# A nanobody against bacterial ribosomal protein uS8

Target, small ribosomal subunit protein uS8: MTDPIADMLTRLRNAVAVKKPEVVLPFSAVKFSIAKLLEAEHYIKKAEKIEITARPHIRVELKYENGRPALNHLKRISKPGQKIYVNKENVPRVLNGFGLAIVSTSKGIMSSQQARQDKVGGELMCEIW

Starting nanobody, numbered sequentially along the chain: QVQLVESGGGLVQAGDSLRLSCAASGRTFGDYLVGWFRQALGKEREFVAVIRWSGDNTYYTDSVKGRFTISRDNAKNTVYLQMNSLKPEDTAVYYCARSEWSPGAGFQYAYGYDYWGQGTQVTVSS

Folding the sequences together gives this model.
Amino acid sequence: MTDPIADMLTRLRNAVAVKKPEVVLPFSAVKFSIAKLLEAEHYIKKAEKIEITARPHIRVELKYENGRPALNHLKRISKPGQKIYVNKENVPRVLNGFGLAIVSTSKGIMSSQQARQDKVGGELMCEIW
Amino acid sequence: QVQLVESGGGLVQAGDSLRLSCAASGRTFGDYLVGWFRQALGKEREFVAVIRWSGDNTYYTDSVKGRFTISRDNAKNTVYLQMNSLKPEDTAVYYCARSEWSPGAGFQYAYGYDYWGQGTQVTVSS
Repeated sequence: MTDPIADMLTRLRNAVAVKKPEVVLPFSAVKFSIAKLLEAEHYIKKAEKIEITARPHIRVELKYENGRPALNHLKRISKPGQKIYVNKENVPRVLNGFGLAIVSTSKGIMSSQQARQDKVGGELMCEIW
Repeated sequence: QVQLVESGGGLVQAGDSLRLSCAASGRTFGDYLVGWFRQALGKEREFVAVIRWSGDNTYYTDSVKGRFTISRDNAKNTVYLQMNSLKPEDTAVYYCARSEWSPGAGFQYAYGYDYWGQGTQVTVSS
């Protein structure tokens, strides 16, 4: 079973491991939403939609501080064959609030902090720290 | 601009308690982290605990969870590390450190912190 989100996280992890300045991925709305959350939470410098040969892609500009990546850990939680859901009462806190969890909700893809504020649950996509 | 001074270290026996203090001076405002690290003889400096000043969030390394408590006193601009049930493997120089809060800044690593104290020795005898 294909998992485009796991593929995205693996490409990011591999690029960080060799200290690449950027990664280019095939576009999807879900991937782009995840990338924009990473940008807003300061795990990457920038995510932008670009076109290569008239096909949309995502350019992710990676962030390093003092030679160390801001993206340290990326964990896929929900998988296409084994989806993981959280309800509004049990939306997780990654590292007691020092990390980021990404939740796909009826109101869109958002951080676990935003999901708690909006009092919505959904599919727990991944965790970052 | 910011100076950190640790105090409260000493020699204690296994099972005892000790409270370390980290007093900050200079300009201190905003959303920042105060962390405790420790360095045993011949080892690298390792993360112990962190507190986020504005959010009051805390996080602990596994080996001290349940035994150590990090807290703060806003009026005194001081962070405390209460260390209970001390073990010989807790023997180390303890350092406090501070930086601005930023996700992805590496709060579990020494490189994520801008200001450091001089350290205070904690020795736990068996």

All structures here are computed, and every binding outcome is a prediction drawn from them, not a measurement.

## Step 1: T58→K + F107→Y + Y109→L

These mutations give weaker predicted binding than the starting nanobody, our first reference. They alter one CDR2 and two CDR3 positions, but neither molecule docks convincingly, so there are no reliable contacts to interpret.

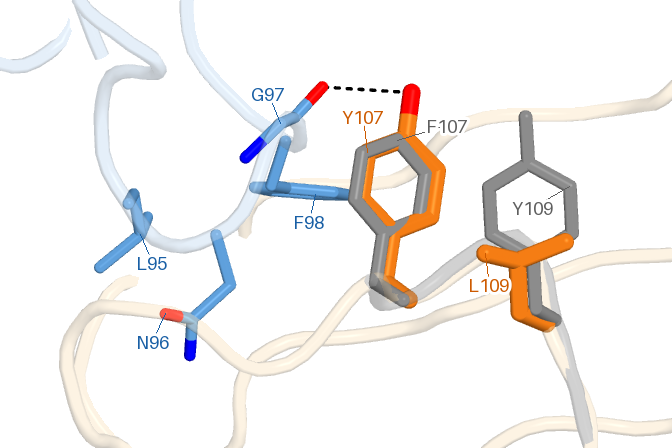
F107→Y and Y109→L near target L95 and F98, with old side chains gray, new ones orange and target residues blue. These views use one predicted model apiece and draw its polar contacts as dashes; the text goes by what most predictions agree on, which may be fewer bonds.

## Step 2: R52→T + G104→N + F107→G

Between this variant and the reference, the better predicted binder is the reference. CDR2 loses a charge and CDR3 an aromatic ring, but with both placements uncertain, the cause is unclear.

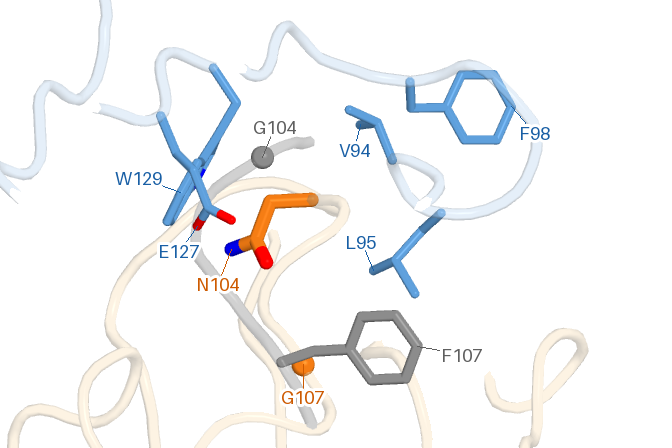
G104→N and F107→G near target L95, F98 and W129.

## Step 3: A105→L + G106→Q

Here the modeled association is stronger, and the variant becomes the reference. A credible pose appears: in CDR3, L105 rests against target L95 and W129, while Q106 hydrogen-bonds to the backbone of target P69. Added hydrophobic surface and a new polar anchor could both help, and the step does not separate them.

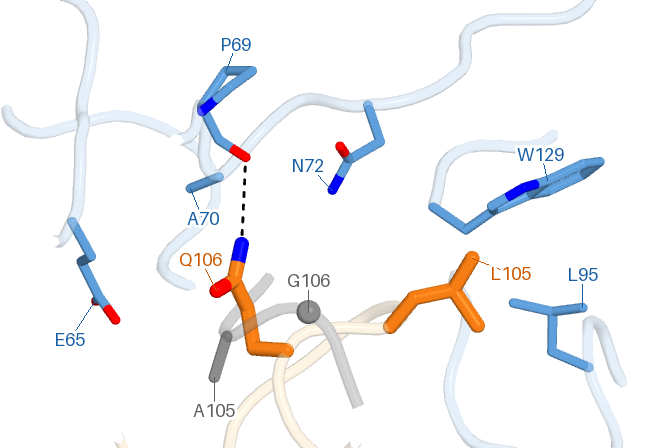
A105→L and G106→Q with target P69, L95 and W129.

## Step 4: N57→H

The calculation gives much weaker binding for N57→H. In the reference, this CDR2 asparagine hydrogen-bonds to the backbone of target N96 and lies against N96 and F98. With histidine, no dependable pose remains. The bulkier ring probably cannot reproduce the small amide's geometry.

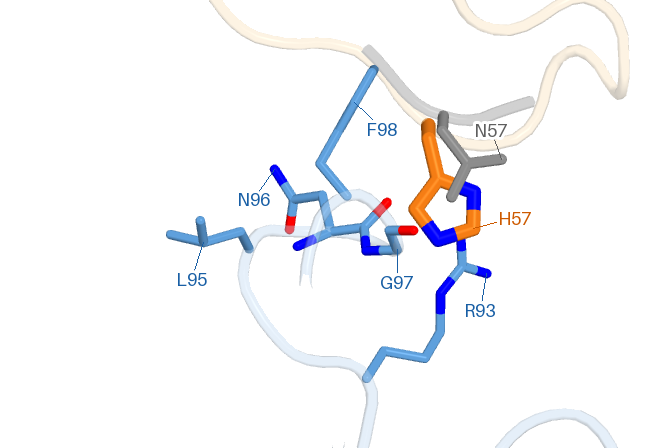
N57→H overlaid on the reference pose, beside target N96 and F98.

## Step 5: F29→S + F107→L + A110→V

The reference is expected to bind far better than this variant, which has no settled placement. Of the three original residues, only F107 makes steady contact, against target F98. Still, F29 could be supporting CDR1 from within, so I cannot single out position 107.

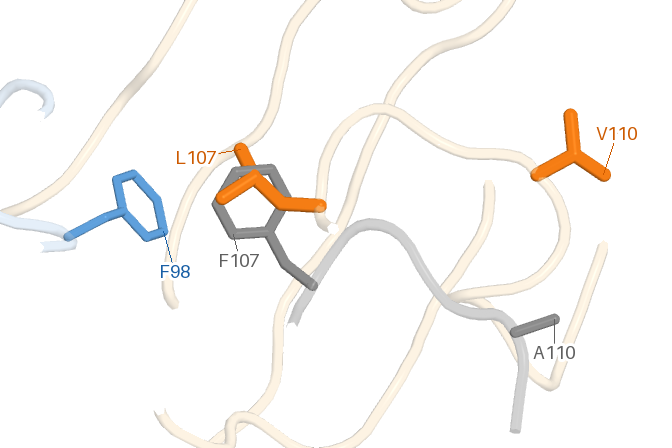
F107→L and A110→V with target F98.

## Step 6: F107→L + Y111→S

With this pair, predicted binding is much weaker than in the reference, and docking becomes uncertain. Besides F107's contact with target F98, the mutations disturb Y111, which hydrogen-bonds to the backbone of target E65 and leans on N66 and R68. Removing both rings may leave this pose too little support.

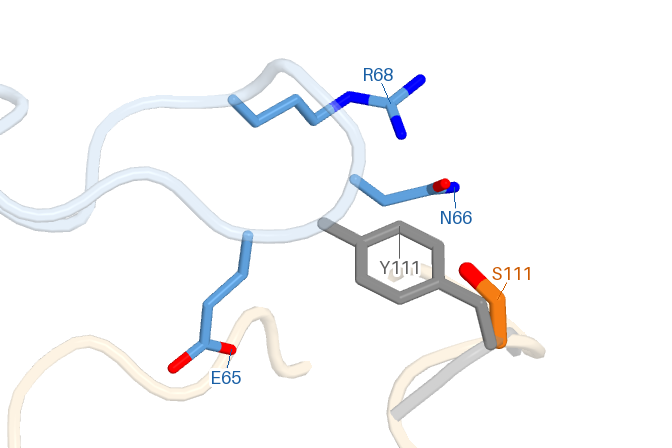
Y111→S overlaid on the reference pose, near target E65, N66 and R68.

## Step 7: N57→Q + P103→N

Computed binding falls sharply for this pair, leaving no reliable pose. Glutamine keeps the amide that bonds to target N96 but moves it one carbon further out. Replacing P103 removes a rigid CDR3 ring that sits against target H42 and Y43. Either could be costly.

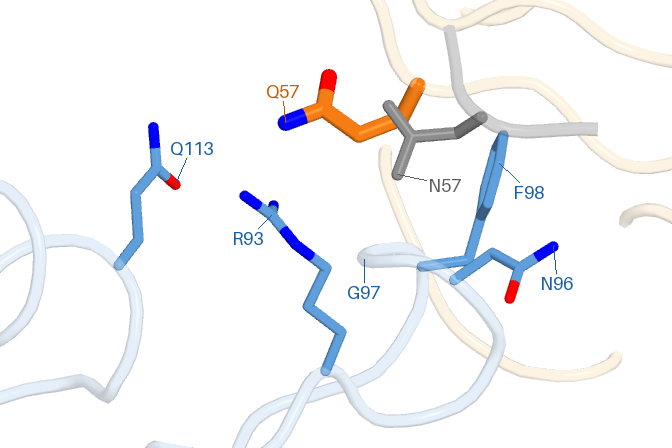
N57→Q near target N96, G97 and F98.

## Step 8: G55→D + F107→L + A110→V

This variant is by far the better predicted binder and becomes the reference. The nanobody shifts, and L107 touches both target L95 and F98, where phenylalanine touched only F98. Binder R52 also reaches F98, N57 gains a hydrogen bond to target N96, and S102 gains one to target E65. In exchange, L105 leaves target L95 and W129, and G104 loses its backbone bond with F98.

Neither D55 nor V110 makes steady contact, so any effect of theirs is presumably indirect. Step 5 shared two of these mutations, which suggests that G55→D helps, that F29→S hurts, or both.

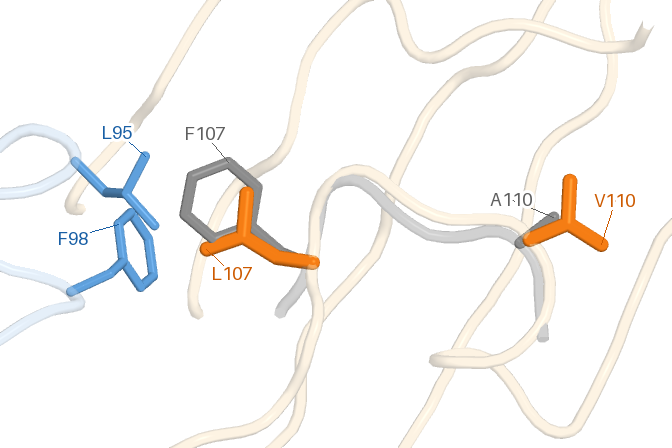
F107→L and A110→V with target L95 and F98, the old binder overlaid on the new pose.

## Step 9: G104→L + Y111→D

The modeled interaction is much weaker here, without a trustworthy pose. Both original residues bond through their backbones, G104 to target N72 and Y111 to target R68. Leucine may crowd a turn that suits glycine, and aspartate's charge brings no evident rescue despite the nearby arginine.

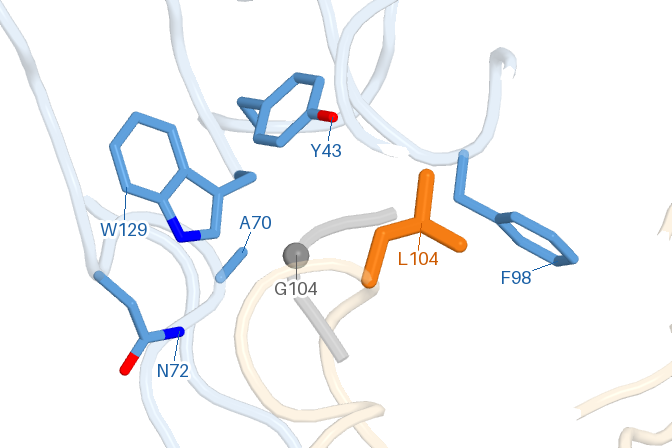
G104→L overlaid on the reference pose, among target Y43, N72 and W129.

## Step 10: W101→L

For W101→L, the prediction is much weaker binding. The CDR3 tryptophan lies against target F98, whereas leucine meets target H42 in a shifted pose. Binder Y59 and G104 find new contacts, but the hydrogen bonds from N57 to target N96, S102 to E65 and G104 to N72 are lost. The broad indole seems to hold the loop in register.

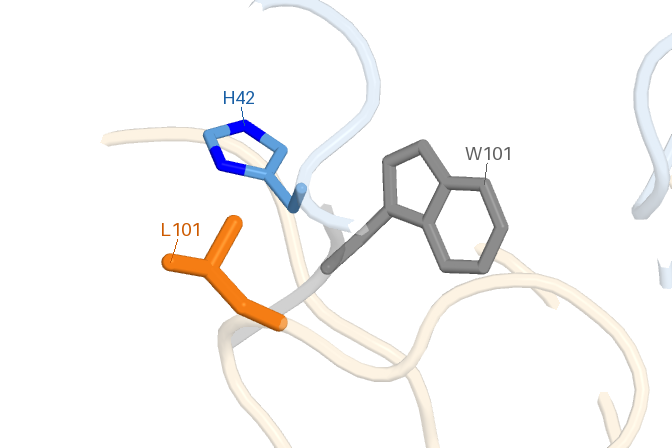
W101→L with target H42, the old binder overlaid on the new pose.

## Step 11: S99→N + G104→S + Y109→G

The reference is strongly favored in the prediction, and the variant does not dock convincingly. S99 has no steady contact and Y109 only grazes target H73, leaving G104's bond to target N72 as the obvious vulnerability. Even serine may be too large there, though the other mutations could also reshape CDR3.

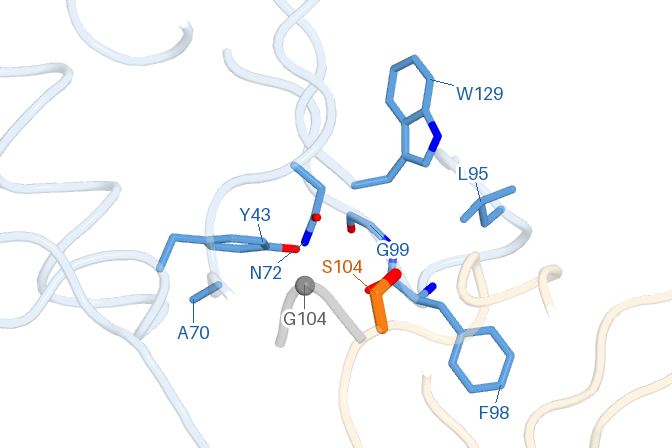
G104→S overlaid on the reference pose, near target Y43, N72 and F98.

## Step 12: Q106→R + L107→P + Y111→S

In this variant, expected binding is far below the reference, and the pose is unresolved. Q106 lies along target N72 and hydrogen-bonds to H73, L107 covers target L95 and F98, and Y111's backbone bonds to target R68. Arginine changes length and charge, while proline constrains the backbone and has less reach than leucine.

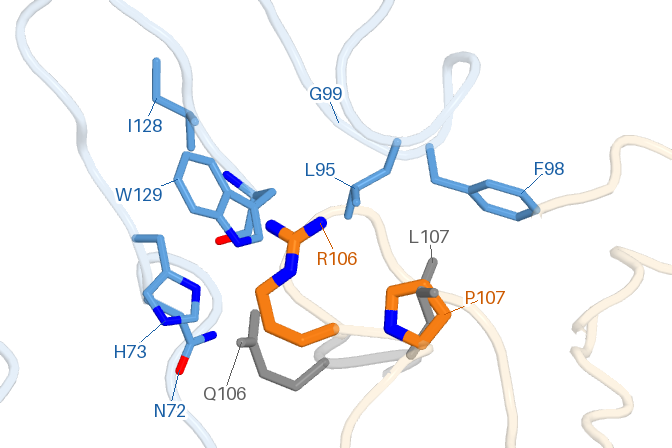
Q106→R and L107→P overlaid on the reference pose, near target N72, H73, L95 and F98.

## Step 13: Q106→R + L107→P + Y109→E

This combination computes as a much weaker binder, again with no reliable placement. Y111 stays this time, and the third mutation alters only a glancing contact with target H73. Suspicion therefore falls on the shared pair at 106 and 107, without distinguishing between them.

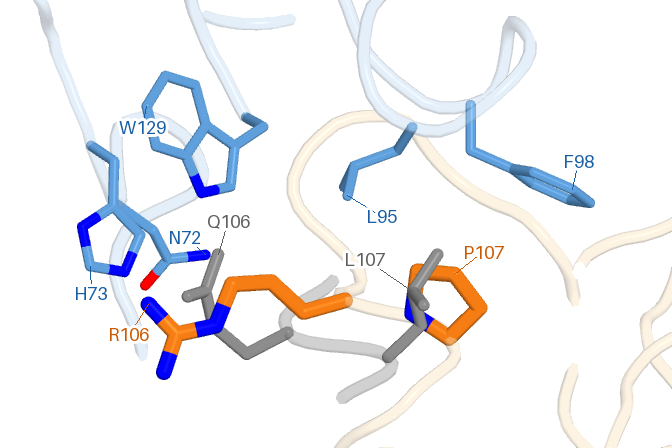
Q106→R and L107→P near target N72, H73, L95 and F98.

## Step 14: L33→W + T58→V + P103→A

The reference is much the better predicted binder, and the variant's position is uncertain. Three contacts are at stake: CDR1 L33 against target F98, T58's backbone bond to target N96, and P103 against target H42 and Y43. Tryptophan may overfill the space around F98, while alanine gives up proline's rigidity.

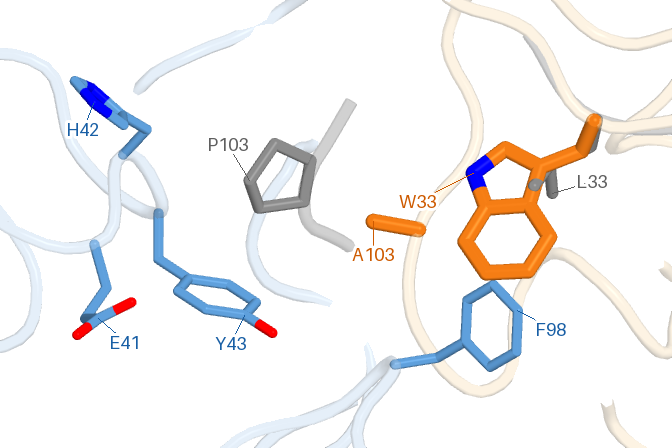
L33→W and P103→A overlaid on the reference pose, with target H42, Y43 and F98.

## Step 15: S102→G + G112→Y

Modeled binding is much weaker with these mutations, and no clear pose survives. Glycine lacks the hydroxyl S102 can offer target E65, and tyrosine adds a large ring where G112 just brushes target R68. A lost bond and crowding are both plausible.

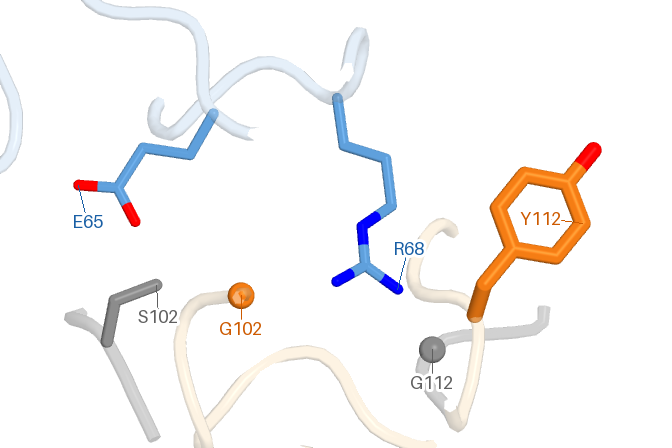
S102→G and G112→Y overlaid on the reference pose, near target E65 and R68.

## Step 16: Q106→L

Q106→L gives far weaker predicted binding. Leucine is similar in size and might still lie along target N72, but its side chain cannot hydrogen-bond to H73, and the docking loses definition. Because this mutation stands alone, it argues well for glutamine's polar tip.

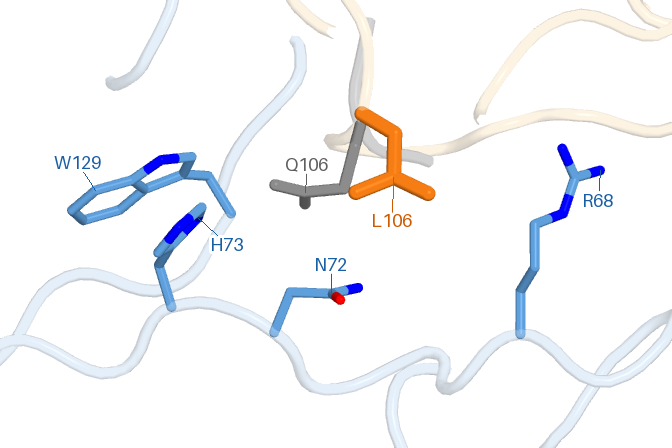
Q106→L overlaid on the reference pose, beside target N72 and H73.

## Step 17: Y111→S

The variant is the better predicted binder and becomes the reference. Serine keeps the backbone hydrogen bond to target R68, so the ring appears dispensable in this pose, though that unchanged contact does not explain the gain. In step 6, the same mutation came with F107→L and from an earlier pose, in which tyrosine made additional contacts.

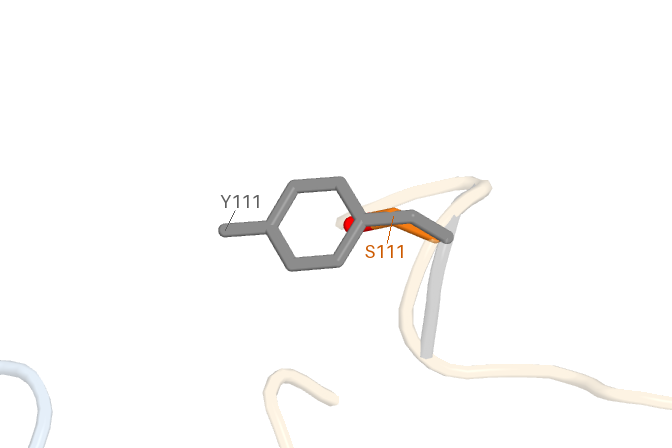
Y111→S, with no target residue close enough to be drawn.

## Step 18: L33→F + G104→R + S111→N

Here the computed association is much weaker than in the reference, with no convincing pose. Phenylalanine enlarges L33's contact with target F98, and arginine puts a long side chain at G104, whose backbone bonds to target N72. Asparagine could in principle keep the backbone bond to target R68, so I suspect crowding at the other two positions.

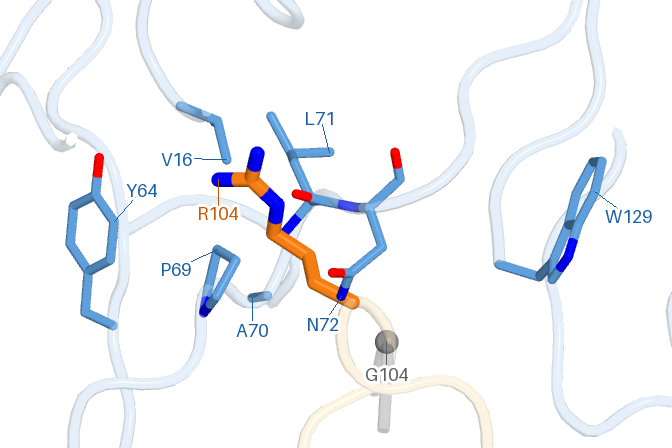
G104→R overlaid on the reference pose, among target A70, N72 and W129.

## What the target asks of a binder

The best design is the step 17 variant, carrying G55→D + A105→L + G106→Q + F107→L + A110→V + Y111→S. It docks with confidence and is predicted to bind far better than the starting nanobody.

Final sequence: QVQLVESGGGLVQAGDSLRLSCAASGRTFGDYLVGWFRQALGKEREFVAVIRWSDDNTYYTDSVKGRFTISRDNAKNTVYLQMNSLKPEDTAVYYCARSEWSPGLQLQYVSGYDYWGQGTQVTVSS

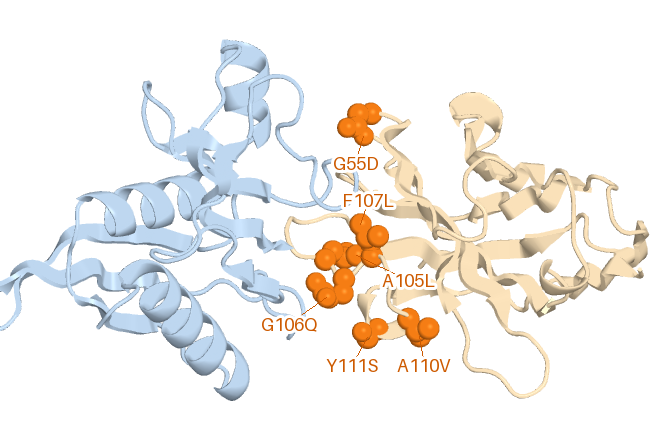
The final complex, with the target pale blue, the binder pale orange and side chains that differ from the start as orange spheres.

The predictions favor a snug, largely hydrophobic enclosure for target F98, built from binder L33, V50, R52, N57, Y59, W101 and L107, with Y59 and L107 also covering target L95. Position 101 prefers a broad aromatic ring to leucine, and leucine serves well at 107.

Around this core, the models favor well-placed polar groups: a short amide at 57 and the T58 backbone for target N96, and glutamine at 106 for target N72 and H73. Target R68 takes hydrogen bonds from binder S99 and the S111 backbone, plus a salt bridge from D114, and a small side chain suffices at 111. Binder P103 fits against target H42 and Y43, next to G104, whose backbone bonds to N72.

The clearest changes to avoid are histidine at 57 and leucine at 101 or 106, each strongly disfavored on its own. The predictions also discourage aromatic bulk at 33, replacing P103 or G104, and proline at 107, although those were only tested alongside other mutations.